Designing a nanobody against a Tir chaperone (CesT) family protein

The target is a CesT family protein from Succinivibrio dextrinosolvens, or possibly one domain of it: MENLKYQEYLQLLGKNLGLDLSFDENNVCEILVNSNDVVDIVANPDDHNLILSSVIAPDLPDPVSYSVIIDILDLALGPVLTRGGNCPVVGRDPENGMLVLYQVCTEAFIDNGFLPDIFMDFFKFKLSISQHLEKNAAKESSDKPAWIVTA

The starting binder is a 125-residue nanobody: QVQLVESGGGSVQAGGSLRLSCAASGQTGVLLGRGWFRQAPGKEREGVAALDVFEGSTYYADSVKGRFTVSLDNAKNTVYLQMNSLKPEDTALYYCAASSEYSTEVLNPSSYQYWGQGTQVTVSA

A model of the two together, with the target as the first chain:
Amino acid sequence: MENLKYQEYLQLLGKNLGLDLSFDENNVCEILVNSNDVVDIVANPDDHNLILSSVIAPDLPDPVSYSVIIDILDLALGPVLTRGGNCPVVGRDPENGMLVLYQVCTEAFIDNGFLPDIFMDFFKFKLSISQHLEKNAAKESSDKPAWIVTA
Amino acid sequence: QVQLVESGGGSVQAGGSLRLSCAASGQTGVLLGRGWFRQAPGKEREGVAALDVFEGSTYYADSVKGRFTVSLDNAKNTVYLQMNSLKPEDTALYYCAASSEYSTEVLNPSSYQYWGQGTQVTVSA
């Protein structure tokens, strides 16, 4: 790995977070936030971007209620309608079934948006999704749903 | 293992000033909040000042507003408490604290997972 620019982005983020951050041999940096929450940063220098990624839920229940599906779809569209491009996206990975929050950050977006601010906004949104899903599941049941990765 | 090391405590006459420092090291995850707490003999630990890393906002107990200032030096991973116009009522053991979890109750001790050993501040009449 020879891309000093991406190391510099990561070092600035680390300085703001009080962490020594580095990419591994797969161009991934794993950052622990809020106890058990992980945000992965994947560098793609050849594509001129970074990807922020965090697992919202490792699996959805089977069967899943329609109200949970509607809730997820509503949450997924919110940032697109209010923020436009370069927004975080909610999706289900078809290969492993995980509900994932991810955001593609182009070099231009990172340079304009300052990576530490982008990172904090990403995590705030992940936290709000997790809390929202947990709250709505509680309205349908008194028990905390086991399938949601909580804050 | 997060380690918090306070310094800057001591004795001062009423009306004087002190600056407390708290250096953090050994963190494996993000510290979302930094705070100062104090405990006088026979009293419960109370929040004095806190800083929210997300918003950069500062918070103060009513008893210290206008006299105390909390700040963060990211480069040194150190939070400061500047204490001016000190009163005998400010005499206490001062603790710094850090949180790895998001919370809106930033002056509540239960919001913090990591604590320093404390530094004594004594204000003489």

The site on the target combines a strand, I31 to N34, with helical residues K15 to L17 and a largely hydrophobic helical patch of F119, M120, F123, K124 and L127. Loop residues G18, L19 and S35 complete it. Numbering is sequential along each chain rather than by an antibody scheme. All structures and outcomes here are computed predictions about the interface, not measurements.

What does G29S do to the starting design, where this CDR1 glycine only grazes target L19 and L32? The variant underperforms in silico. The serine rests against target L32, but binder S100 loses its backbone hydrogen bonds to target N34 and S35, and binder L32 leaves target N34. The added side chain may shift how the loops meet the strand.

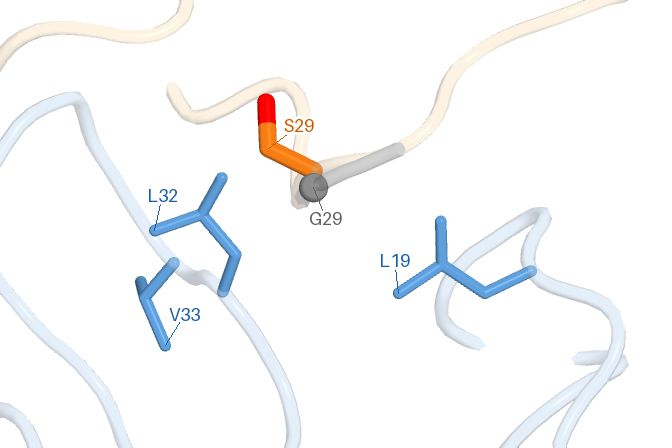
G29S near target L19, L32 and V33, with the old residue in gray, the new one in orange and target residues in blue. The close-ups each come from a single predicted structure, whose polar contacts are dashed; the text goes by what most predictions agree on, which may be fewer bonds.

How do V30F and F54L fare together? In CDR1, V30 contacts target L17 and V33 and shares a backbone hydrogen bond with target L32, while F54 in CDR2 lies against target M120, F123 and K124. Predicted binding is about the same, so the start remains the working design. F30 keeps the valine's contacts and adds target M120, and L54 touches the same residues as F54. The edits could each be neutral, or they could cancel.

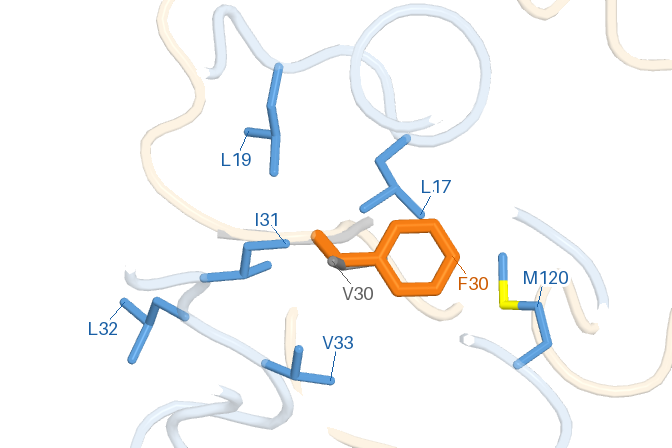
V30F among target L17, L19, I31, L32, V33 and M120.

What follows from Q27F with Y102I? Q27 in CDR1 hydrogen-bonds to the backbone of target L17 and touches G18 and L19. Y102 in CDR3 makes a backbone hydrogen bond to target N34 and leans on L127. The modelled interaction gets weaker. I102 keeps both contacts and new hydrogen bonds appear elsewhere, but F27 cannot bond to target L17. That loss is a plausible cause, though the edits are not separated.

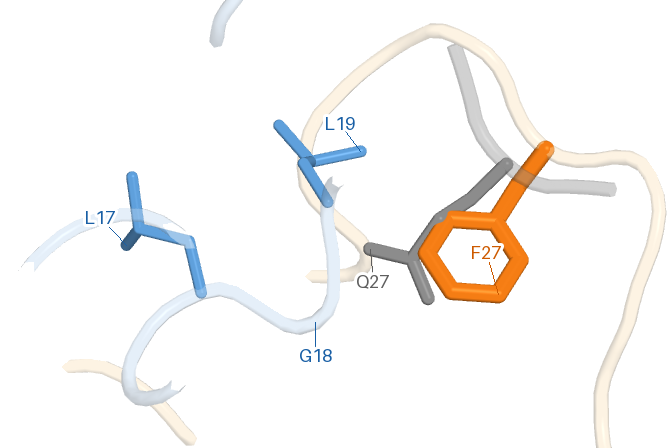
Q27F beside target L17, G18 and L19.

What about T28Y with S100G? T28 in CDR1 brushes target L19 and L32, and S100 in CDR3 pairs its backbone with those of target N34 and S35. This variant is predicted to bind worse. It yields no reliable bound arrangement, so there are no contacts to explain the result or to single out either edit.

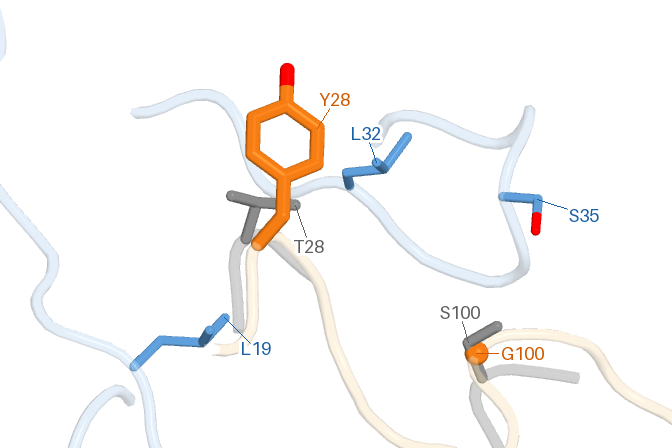
S100G and T28Y with target L19, L32 and S35.

What happens with F54L alone, replacing the ring that lies on target M120, F123 and K124? The modelled interaction gets much stronger, and this becomes the working design. L54 touches target F123 and K124 but no longer M120, so added contact does not explain the gain. A smaller, more flexible side chain may simply sit more comfortably on the helix. The comparison also suggests that V30F cancels this benefit in the earlier pair.

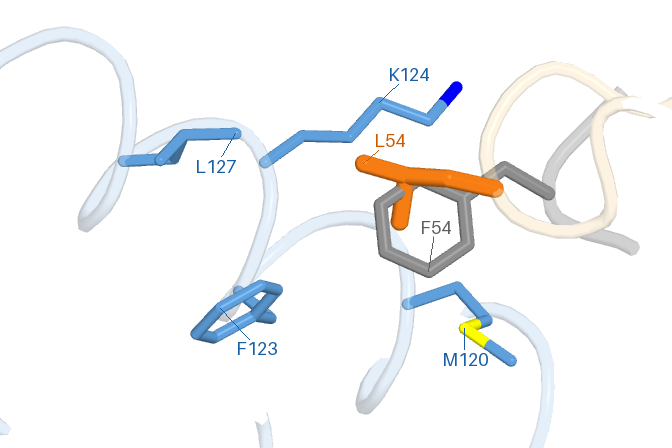
F54L against target M120, F123, K124 and L127.

How does E101L fare in CDR3, where the glutamate touches and hydrogen-bonds to target S35? It underperforms the working design in silico. Leucine contacts target N34 instead and has no side-chain partner to offer S35, which suggests that this polar edge of the site prefers a hydrogen-bonding residue.

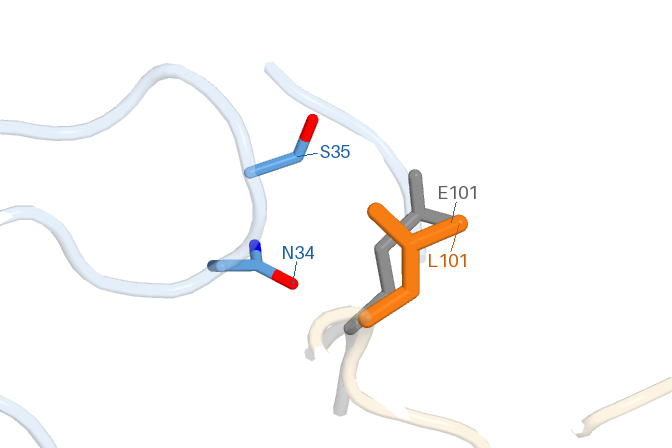
E101L next to target N34 and S35.

What does G29N do, at the glycine lying just within reach of target L19 and L32? Predicted binding is far worse, and the binder cannot be placed with confidence. A polar amide may suit these leucines poorly, or it may disturb the loop, but no dependable contacts are available to test either idea.

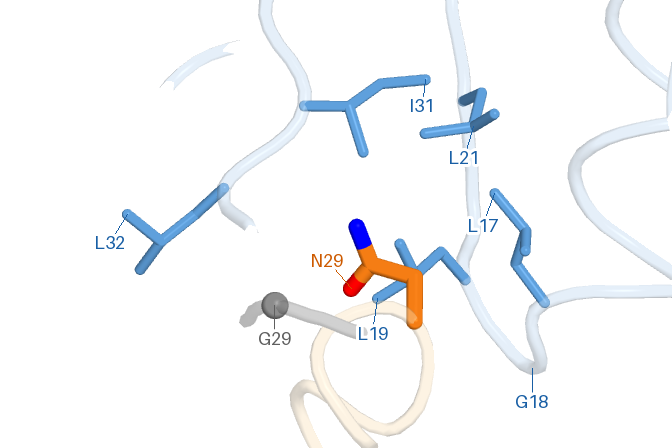
G29N laid onto the earlier design's pose, near target L17, G18, L19, L21, I31 and L32.

What comes of pairing V53P with E105D? V53 in CDR2 grazes target M120, and E105 in CDR3 has no lasting contact with the target. The modelled interaction weakens. Neither position changes its contacts, and binder L32 even gains target F123, so the contacts leave this unexplained. Proline might constrain CDR2 unfavorably, although E105D could also contribute.

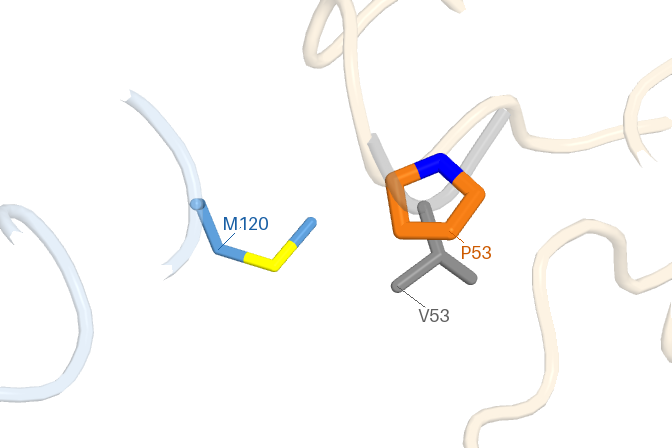
V53P beside target M120.

And V53L, at that same valine on the fringe of target M120? It outperforms the working design in silico and is carried forward with F54L. L53 still only grazes M120, while binder Q27 loses target L19 and binder L54 loses target F123. These contacts do not account for the gain, which may come from how leucine supports the loop.

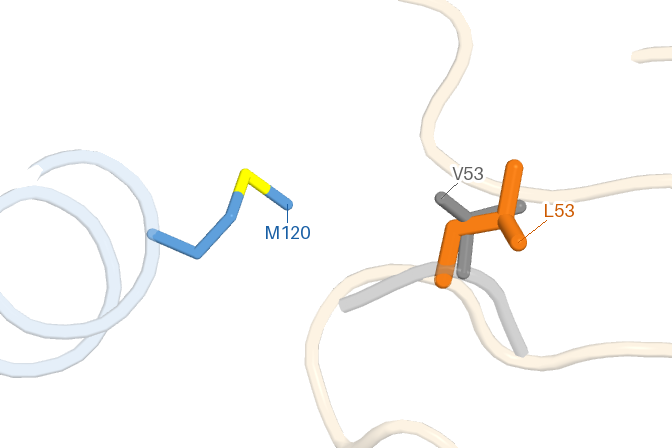
V53L beside target M120.

How does a round with Q27T and Y102I turn out? Binder Q27 now bonds to the backbone of target L17 and touches G18, while binder Y102 engages target N34 and L127. The pair is predicted to bind worse. T27 bonds to the backbone of target G18 instead, and I102 keeps both partners. Despite new contacts elsewhere, binder E55 loses its salt bridge to target K124. Both rounds containing Y102I also remove the bond to target L17, so the cause remains unresolved.

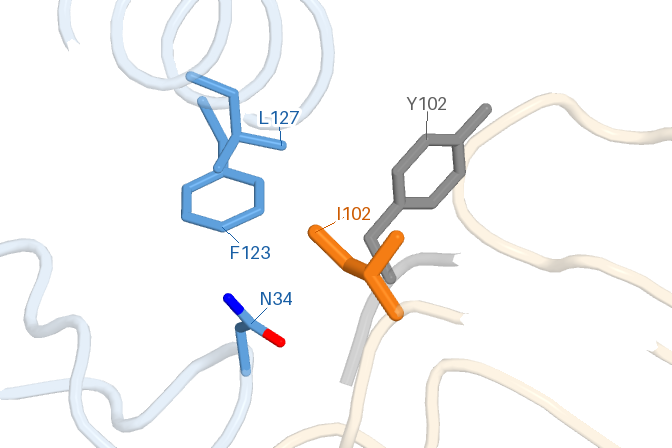
Y102I with target N34, F123 and L127.

What is the effect of L31P, at a CDR1 residue with no regular target contact? The modelled interaction gets much weaker. P31 reaches target L17 and other contacts form, but binder Q27 leaves target G18, binder E55 stops packing against target K124, and binder S100 loses its backbone bond to target N34. Proline restricts the backbone and lacks an amide hydrogen, so it probably distorts the loop beside binder V30, which pairs with the target strand.

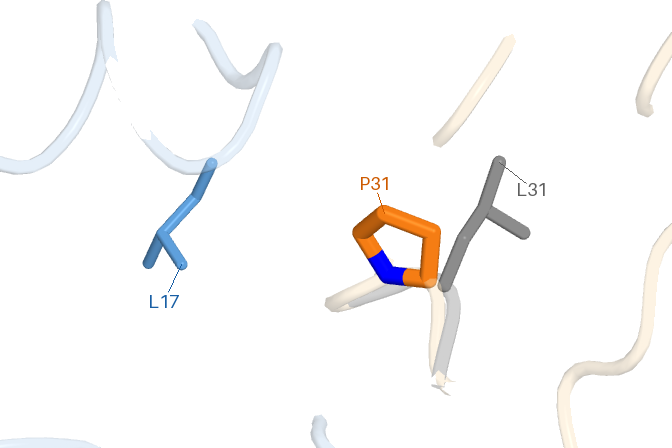
L31P near target L17.

What does G29I make of the glycine's faint contact with target L19 and L32? Predicted binding is essentially unchanged, and glycine stays. Isoleucine lies against target L32, V33 and S35, so there appears to be room for a side chain. Its hydrophobic contacts may repay a cost of replacing glycine that serine and asparagine do not, although each is tried in a different working design.

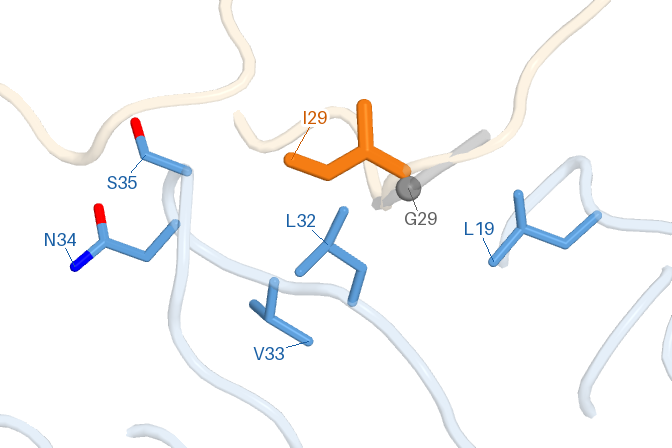
G29I among target L19, L32, V33, N34 and S35.

How do L32W and V106L fare? Binder L32 in CDR1 rests on target V33 and N34, while V106 in CDR3 makes no consistent target contact. The variant is predicted to bind better, and both edits join the working design. W32 hydrogen-bonds to the backbone of target V33 and packs against V33, M120 and F123. Binder L54 regains target M120 and F123, though binder S100 loses its backbone bonds. Tryptophan's broad ring and hydrogen-bond donor seem well suited to bridging strand and helix. L106 stays off the target, but its share of the gain cannot be separated.

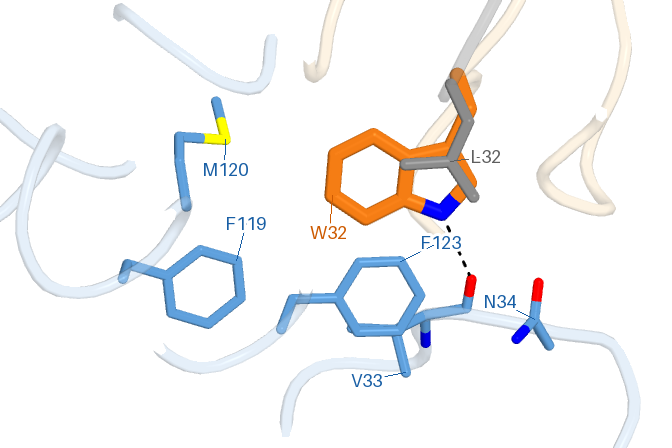
L32W with target V33, N34, F119, M120 and F123.

What happens when L54F accompanies S100Y? Binder L54 sits on target M120, F123 and K124, and binder S100 now only skims target V33, N34 and S35. The pair underperforms by a wide margin in silico. F54 trades target M120 for L127, Y100 makes little contact, binder E55 loses its salt bridge, and binder Y102 leaves target F123. This fits the earlier preference for leucine at 54, though the bulky tyrosine may also be responsible.

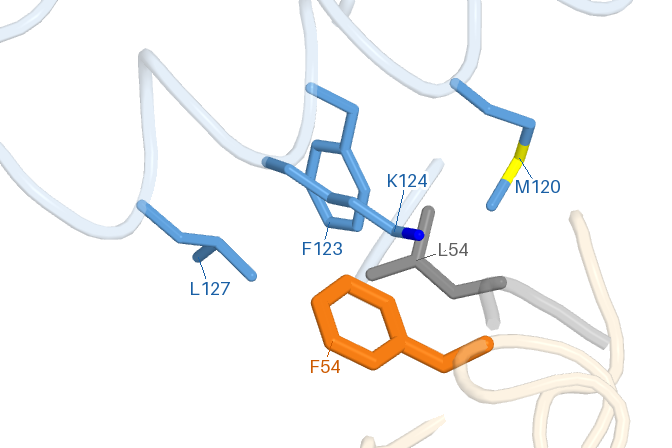
L54F against target M120, F123, K124 and L127.

What does E55Y do in CDR2, where the glutamate forms a salt bridge with target K124? The modelled interaction holds about level, and the working design keeps glutamate. Tyrosine lies against K124, so packing along the lysine may compensate for the lost charge pair.

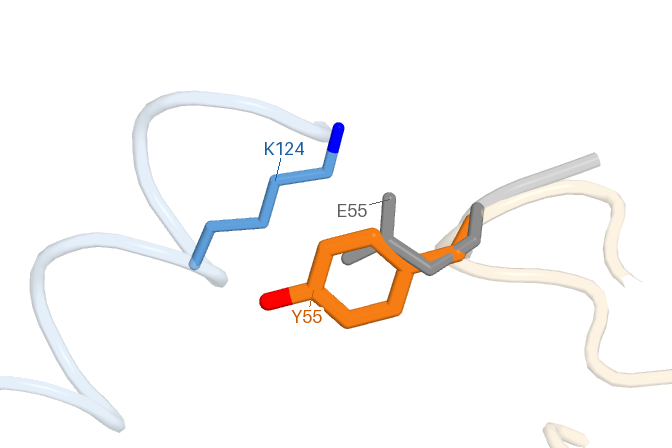
E55Y beside target K124.

The best design overall carries L32W, V53L, F54L and V106L. It is predicted to bind far better than the start, and its interface is modelled with confidence.

Its sequence is: QVQLVESGGGSVQAGGSLRLSCAASGQTGVLWGRGWFRQAPGKEREGVAALDLLEGSTYYADSVKGRFTVSLDNAKNTVYLQMNSLKPEDTALYYCAASSEYSTELLNPSSYQYWGQGTQVTVSA

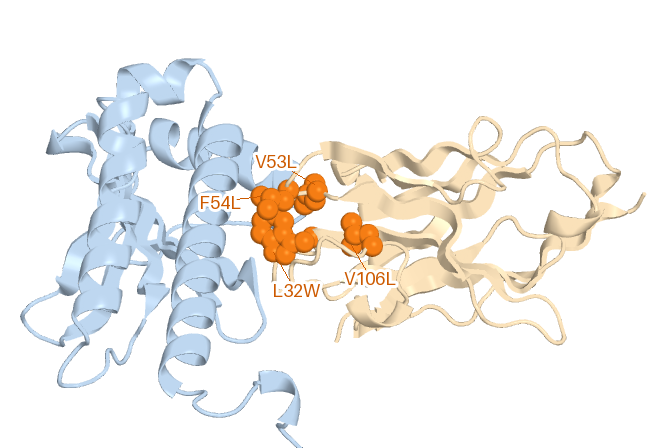
The whole final complex, with the target in pale blue, the binder in pale orange and the side chains that differ from the start as orange spheres.

For this target, the predictions favor a binder that hydrogen-bonds along the strand while covering the hydrophobic patch around target M120 and F123. In CDR1, that means a compact valine at 30 pairing with the backbone of target L32, tryptophan at 32 spanning strand and helix, and glutamine at 27 reaching the backbone of target L17. In CDR2, leucine at 54 has the clearest support, leucine at 53 also helps, and either glutamate or tyrosine at 55 can engage target K124. In CDR3, the predictions favor glutamate at 101 for bonding to target S35. Binder Y102 covers target F123 and L127, though it is never edited alone.

They disfavor serine or asparagine at binder position 29, proline at 31 and possibly at 53, phenylalanine at 30 or 54, and leucine at 101. Extra contacts alone do not reliably improve predicted binding, so each side chain is best judged by how the rest of the interface responds to it.